# Side-chain edits in a minibinder against GTP cyclohydrolase 1

An exposed β-strand poses two chemical problems for a binder: its backbone needs hydrogen-bond partners, and the mixed nonpolar and charged side chains around it need compatible neighbours. Here an 85-residue minibinder faced such a site on GTP cyclohydrolase 1 from Xanthomonas euvesicatoria pv. vesicatoria. All structures and binding effects below were predicted by computation, not measured in a laboratory.

Target sequence: MSQSNQPDSSVTQTQAEEAVRTLLRWAGEDPTREGLLDTPRRVAEAYGDWFSGYREEPREYLERTFEEVAGYDELIVLRDISYESHCEHHMAPIIGKVHVGYLPRGKVVGISKLARVVESYARRFQVQEKMTAQIAQCIQDVLQPLGVGVVVEGAHECMTTRGIHKRGVSMVTSKMLGTFREDARTRAEFLQFIEVGGKR

Starting binder: ERGIFIFEVDNDFTKEERLQIAEDLMEQYSRDNPGDIEYVIALVKDNGEALKVSFTKINGVITVLSIEEIQVKHPLDLIADFESQ

Predicted starting complex, target first:
Amino acid sequence: MSQSNQPDSSVTQTQAEEAVRTLLRWAGEDPTREGLLDTPRRVAEAYGDWFSGYREEPREYLERTFEEVAGYDELIVLRDISYESHCEHHMAPIIGKVHVGYLPRGKVVGISKLARVVESYARRFQVQEKMTAQIAQCIQDVLQPLGVGVVVEGAHECMTTRGIHKRGVSMVTSKMLGTFREDARTRAEFLQFIEVGGKR
Amino acid sequence: ERGIFIFEVDNDFTKEERLQIAEDLMEQYSRDNPGDIEYVIALVKDNGEALKVSFTKINGVITVLSIEEIQVKHPLDLIADFESQ
């Protein structure tokens, strides 16, 4: 349900805190020990920040554009946008970076707005490939550029297998739209900008 | 639905370990996506040694199209190649 991206207002903070105490006991801890007395409250409050994307409409960050640069027609790349998210499979943290590029067709936004779109989708329970597609489609729908490219890198705790536990798995997903999908030169230039920034 | 998923692993992963990870991921993605898919899973070592598994799920039937060992300069090269197909 599209409107259900808002927190359920019938759930109180006290109920959220008790759920944390239950998980602590399930893990084998004593929620009454001094180090854990405030943990349920801190976790319940942290959820407000970690999952703030459910209270936002990311498209709104892109609706104010800079008309004074409407003739700009070169590739715009914002790379190394840090993000933190949580995997919907086990609610484990995901930490990584997003790289965004687009080829404008009359609409250009401030760099901070692209970062806000990324953050808004990241601050949810996510699937990395879904988040990658959501960011790309949001930019395509609002800015109507000639093309969009999005690459997401994520370190996933919940996807570790035997041997991988020595190092977290780093996952890379991509979504290419318009000229980024259709024109190999545009795509290669975008990927090269990302690669140079990543010391390659 | 079509996609490439690149997993960076350190150099001490054996081919057998990477194959097992690819099988586990193939089953997970097939289970998590109810529709038809055409996916590539690539497990890339720090030294550029990549194991690339291409598969489909059509009408619930999983088919492995290829298992390739290749050398890449950068994991992003796999994205460029995938999008060129």

In the starting model, the binder's first strand paired with the target through backbone hydrogen bonds, Ile6 to target Val172 and Glu8 to target Ser170. Its second helix lay against target Met176, Arg187, Leu191 and Ile194.

Each mutant was made from and compared with the baseline, the best design up to that point. Edits were carried forward only when the mutant ranked higher. Residues cited with numbers up to 85 are the binder's, and the rest are the target's.

## Mutant 1

Glu49 to Asp and Lys73 to Asp left predicted binding about the same. Position 49, in the third strand, had no steady target contact either way, and loop residue Asp73 only grazed target Lys199.

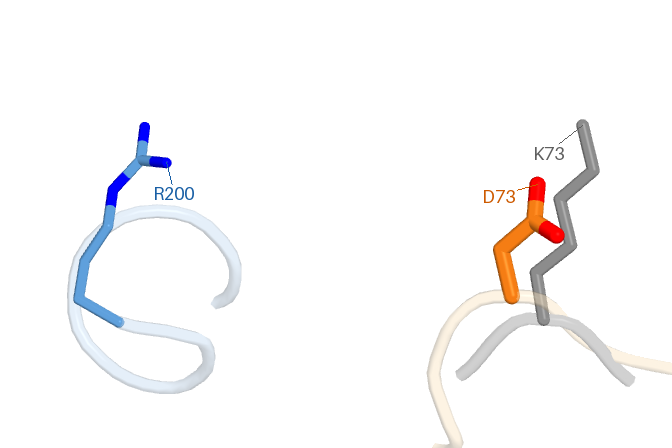
Lys73 to Asp, with the old side chain in gray, the new one in orange and target Arg200 in blue. Throughout, dashed lines are the polar contacts of just the one model drawn; the text counts only contacts that most of the models share.

## Mutant 2

Glu8 to Asn and Glu83 to Gln made little difference to the ranking. Asn8 kept the backbone bond to target Ser170. In the second helix, Gln83 lost the salt bridge to target Arg181 but still lay against Met176 and Arg187, suggesting that the charge pair was dispensable.

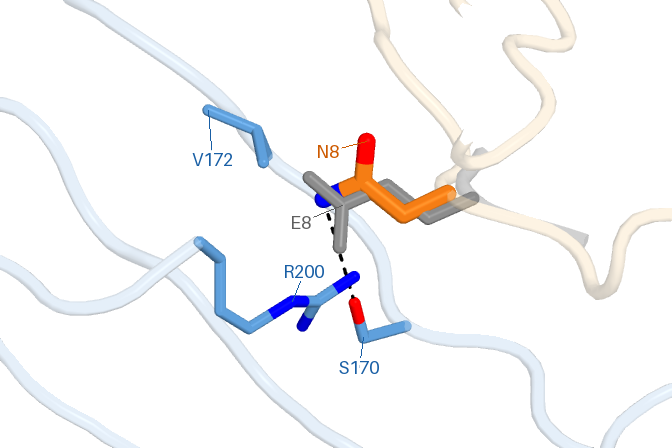
Glu8 to Asn, with target Ser170, Val172 and Arg200.

## Mutant 3

With Asp24 to Ser and Val72 to Glu, predicted affinity held steady. Position 24, in the first helix, traded a glancing contact with target Thr161 for one with Ile164, while loop position 72 stayed clear. The binder shifted, gaining some contacts and losing others.

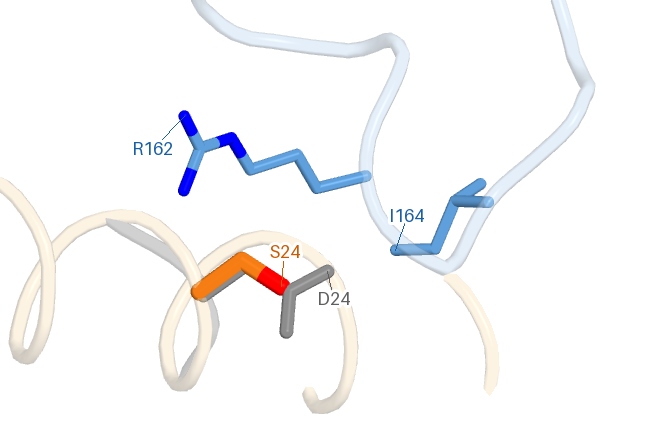
Asp24 to Ser, with target Arg162 and Ile164 and the old binder overlaid on the new pose.

## Mutant 4

Phe13 to His and Gln28 to Leu brought neither a predicted gain nor a loss. In the loop after the first strand, His13 rested against target Lys166, where Phe13 had only brushed Gly163. Position 28 made no lasting contact before or after.

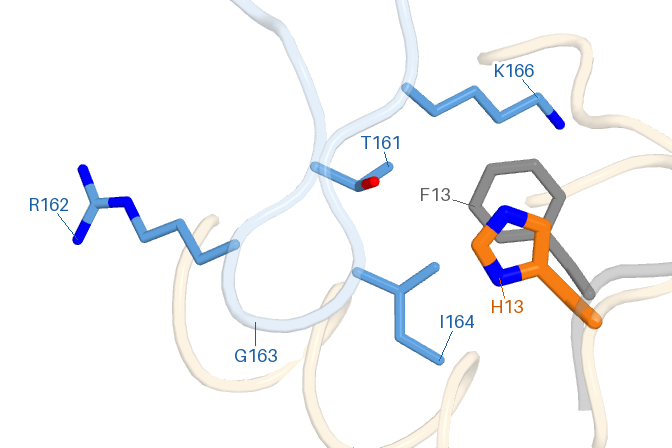
Phe13 to His, with target Gly163, Ile164 and Lys166.

## Mutant 5

Glu8 to Leu gave a predicted gain and became the baseline. Leu8 preserved the backbone bond and packing with target Ser170 and added packing against Val172. A nonpolar side chain probably suited that valine better than a carboxylate, which is costly to shield from water.

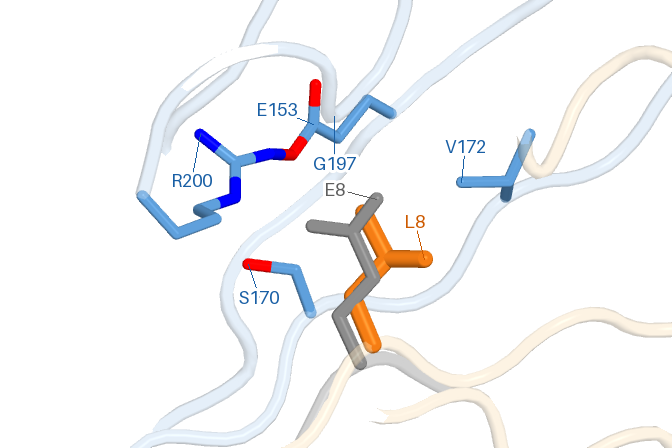
Glu8 to Leu, with target Glu153, Ser170 and Val172.

## Mutant 6

After Phe5 to Thr and Val9 to Met, predicted binding was far stronger, and both first-strand edits were kept. Thr5 still lay against target Met171 and Thr173 but gave up the ring's contact with Glu129, which now formed a hydrogen bond with binder Tyr29. Met9 settled against target Val169, which Val9 had hardly reached. Either moving a nonpolar ring away from a carboxylate or covering Val169 could have helped, as neither edit was tested alone.

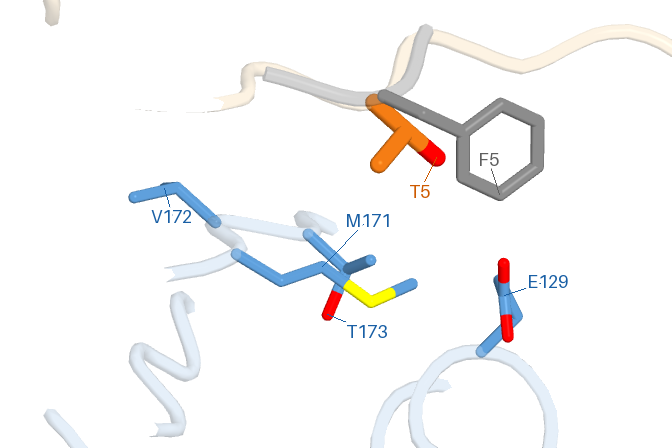
Phe5 to Thr, with target Glu129, Met171 and Thr173.

## Mutant 7

Phe7 to Asn caused a large predicted loss. Phe7 had covered target Val169 and Met171, whereas Asn7 made a backbone bond to Ser170. The strand pairing slipped by one residue, with Thr5 replacing Ile6 opposite target Val172. A nonpolar side chain at position 7 may have helped hold the strand in register.

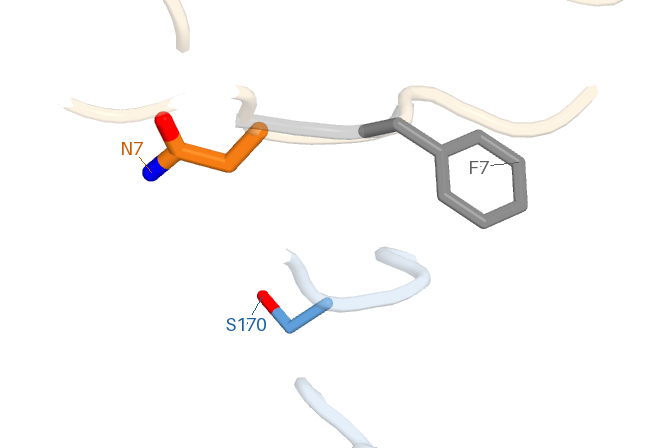
Phe7 to Asn, with target Ser170 and the old binder overlaid on the new pose.

## Mutant 8

Phe7 to Val with Asn33 to Tyr ranked higher and became the baseline. Val7 only skimmed the residues that Phe7 had covered. Just past the first helix, Tyr33 lay against target Lys130, where Asn33 had made no steady contact, and binder Asp32 engaged Val127 and Lys130. This new patch may have outweighed the lost packing, and an aromatic ring at position 7 was evidently not essential.

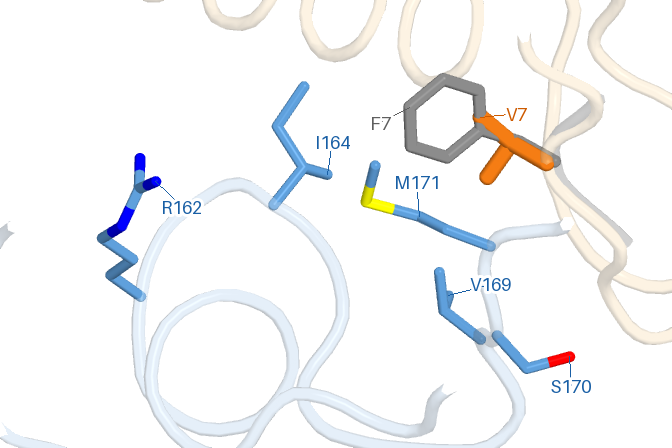
Phe7 to Val, with target Val169, Ser170 and Met171.

## Mutant 9

Asp12 to Ala and Ile21 to Val left predicted affinity essentially unchanged. Both positions were peripheral: Ala12 in the loop grazed target Arg167, and shortening helix residue 21 removed only a faint contact with Met159.

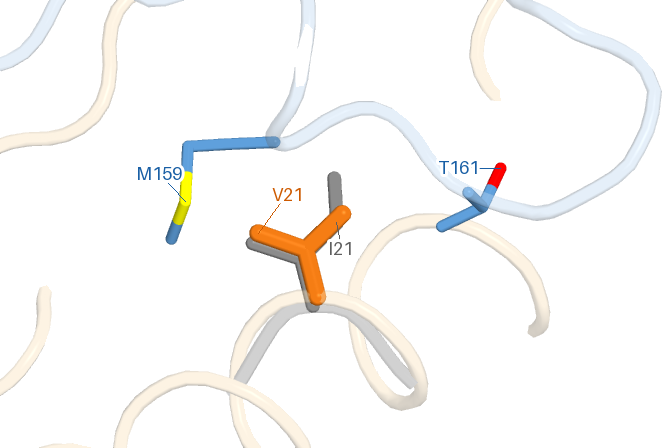
Ile21 to Val, with target Met159 and Thr161.

## Mutant 10

Val7 to Ser and Leu25 to Trp were predicted to destabilize the complex. The packing did not explain this, since Ser7 lay against target Met171 and Trp25 added Met159 to leucine's Met171 contact. A hydroxyl in nonpolar surroundings or crowding by tryptophan may have been responsible.

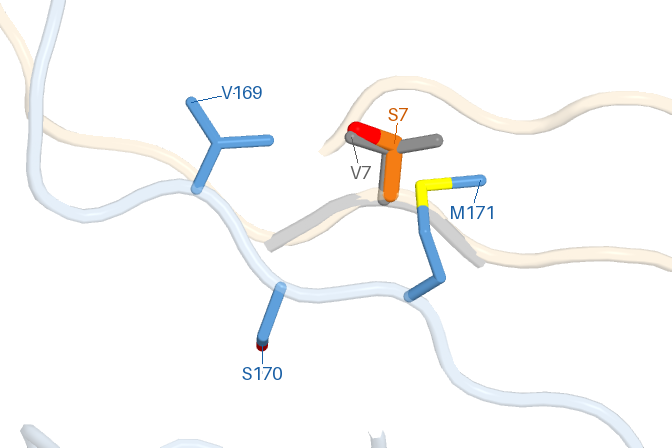
Val7 to Ser, with target Val169, Ser170 and Met171.

## Mutant 11

Ile6 to Val ranked level with the baseline. Both residues are β-branched and suit a strand, and both made the backbone bond to target Val172, so isoleucine's extra carbon appeared to matter little.

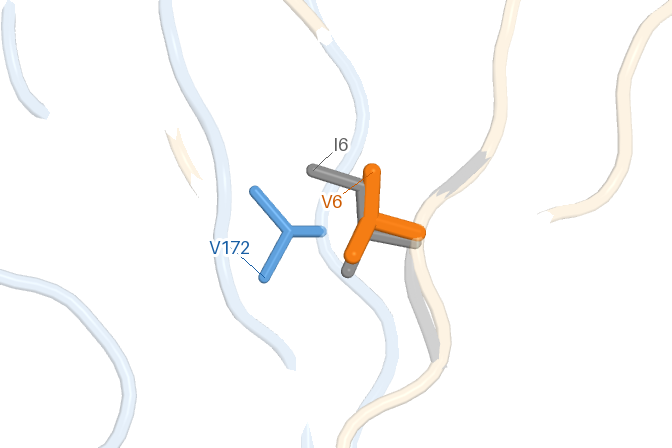
Ile6 to Val, with target Val172.

## Mutant 12

With Asp10 to Pro, Leu25 to Lys and Tyr29 to Leu, predicted affinity rose, and all three entered the baseline. Pro10 packed against target Gly168, which Asp10 had only brushed, and may have stiffened its loop. In the first helix, Lys25 kept the contact with target Met171 and added a salt bridge to Glu129, a double role suited to lysine's long hydrocarbon stem and charged tip. Leu29 stayed against Glu129 without tyrosine's hydrogen bond, while binder Thr5 gained one to it. No single edit could be credited.

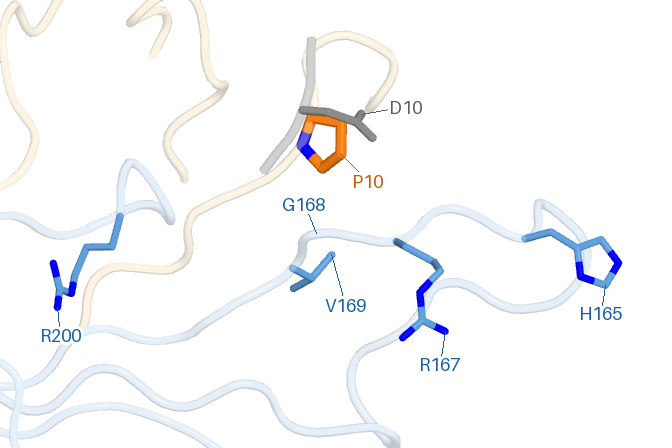
Asp10 to Pro, with target Arg167, Gly168 and Val169.

## Mutant 13

Ile6 to Lys, Asp32 to Ser and Ser84 to Gln made predicted binding far weaker. Lys6 kept its backbone bond but brought a charged residue against target Val172. Ser32 replaced aspartate's like-charge approach to target Glu88 with a hydrogen bond, yet lost the bonds to His89 and Lys130. Gln84 lost serine's hydrogen bond to target Arg187. Any of these could have contributed.

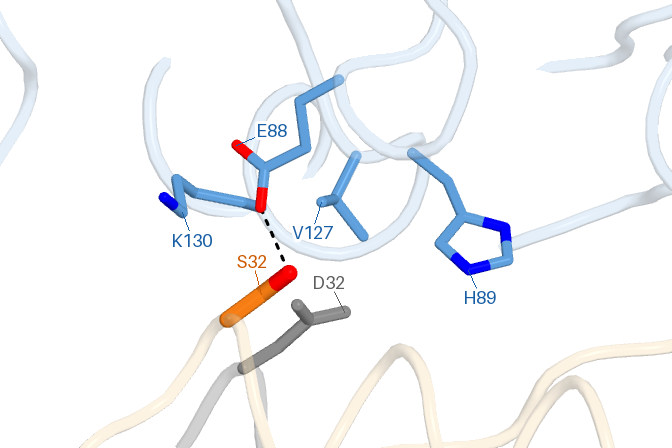
Asp32 to Ser, with target Glu88, His89, Val127 and Lys130.

## Mutant 14

Glu1 to Gln had no appreciable effect on predicted binding. The terminal glutamate had made only slight contact with target Lys175, so little was given up when glutamine made none.

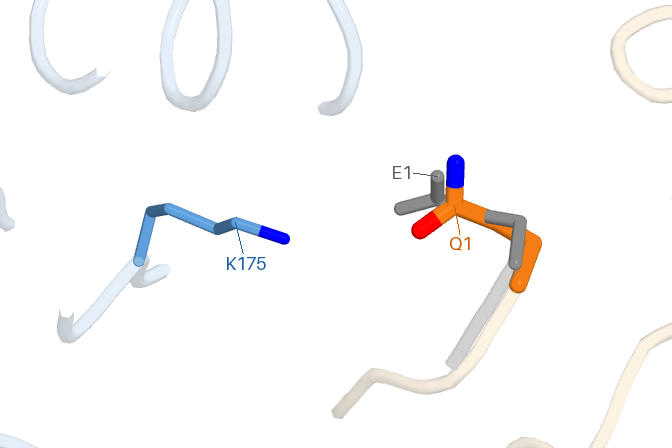
Glu1 to Gln, with target Lys175.

## Mutant 15

Following Ile6 to Lys and Asp32 to Asn, predicted affinity fell sharply. Lys6 again lay against target Val172. Asn32 kept the Val127 contact but lost the bonds to His89 and Lys130, and binder Tyr33 came away from Glu129 and Lys130. A large predicted loss thus needed no edit at position 84, though the effects of adding Lys6 and removing Asp32 remained entangled.

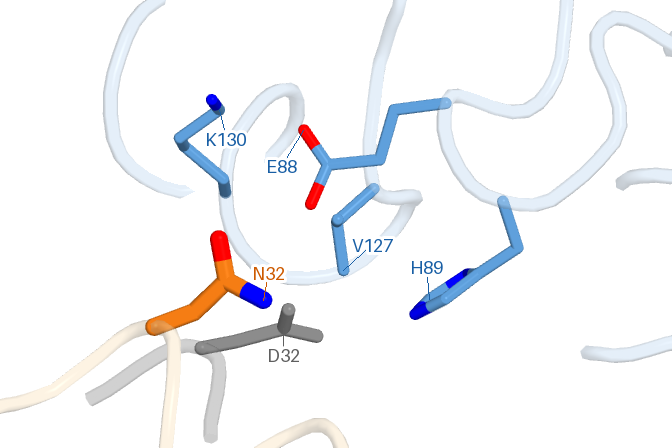
Asp32 to Asn, with target Glu88, His89, Val127 and Lys130.

## Mutant 16

Leu8 to Val with Glu83 to Gly ranked lower. Val8 held the backbone bond to target Ser170 but no longer packed against Val172 or Val196. Gly83 gave up packing with target Met176 and Arg187 and may have loosened the second helix. Either truncation could account for the result.

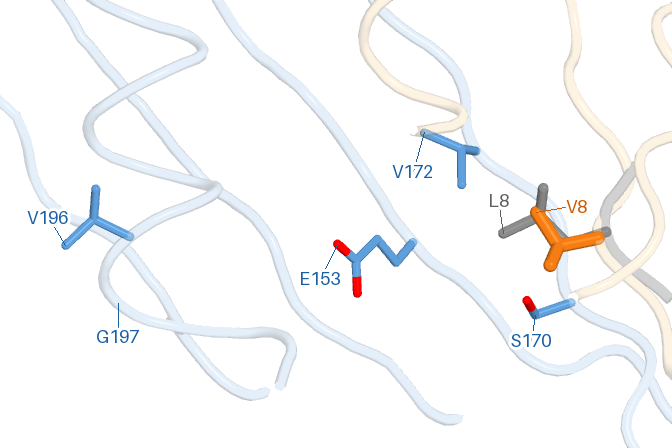
Leu8 to Val, with target Ser170, Val172 and Val196.

## The final design

Mutant 12 was the best overall and ranked far higher than the start. It carried Phe5 to Thr, Phe7 to Val, Glu8 to Leu, Val9 to Met, Asp10 to Pro, Leu25 to Lys, Tyr29 to Leu and Asn33 to Tyr.

Final binder: ERGITIVLMPNDFTKEERLQIAEDKMEQLSRDYPGDIEYVIALVKDNGEALKVSFTKINGVITVLSIEEIQVKHPLDLIADFESQ

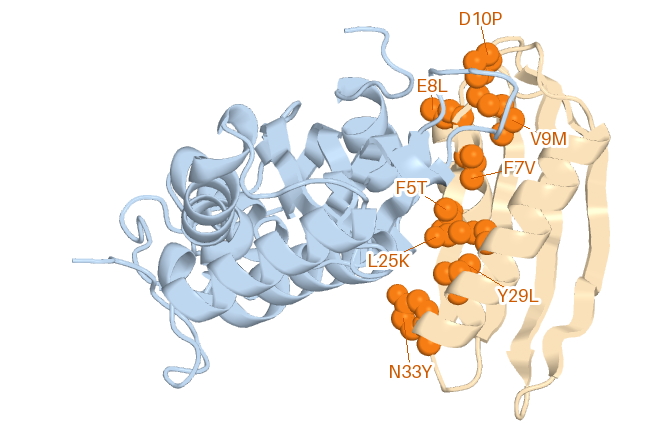
The final complex, with the target in pale blue, the binder in pale orange and side chains that differ from the start as orange spheres.

## What this target wants from a binder

The predictions favored a strand paired through binder positions 6 and 8 with target Val172 and Ser170. They favored nonpolar side chains along it: Ile or Val at 6, Phe or Val at 7, and Leu at 8, long enough to reach Val172. Thr5 and Met9 were favored as a pair, and Pro10 together with Lys25 and Leu29.

Beside the strand, the best model met target Glu129 with a hydroxyl at 5 and a positive charge at 25. Asp32 bonded to target His89 and Lys130, and an aromatic ring at 33 covered Lys130. In the second helix, Leu76 met a nonpolar patch, while position 83 accepted Glu or Gln against target Met176 and Arg187.

The predictions argued most directly against Asn at 7. Combined edits also cautioned against Ser7 with Trp25, Lys6 with replacement of Asp32, and shortening positions 8 and 83 together. Edits that left a residue at the margin of the interface changed little.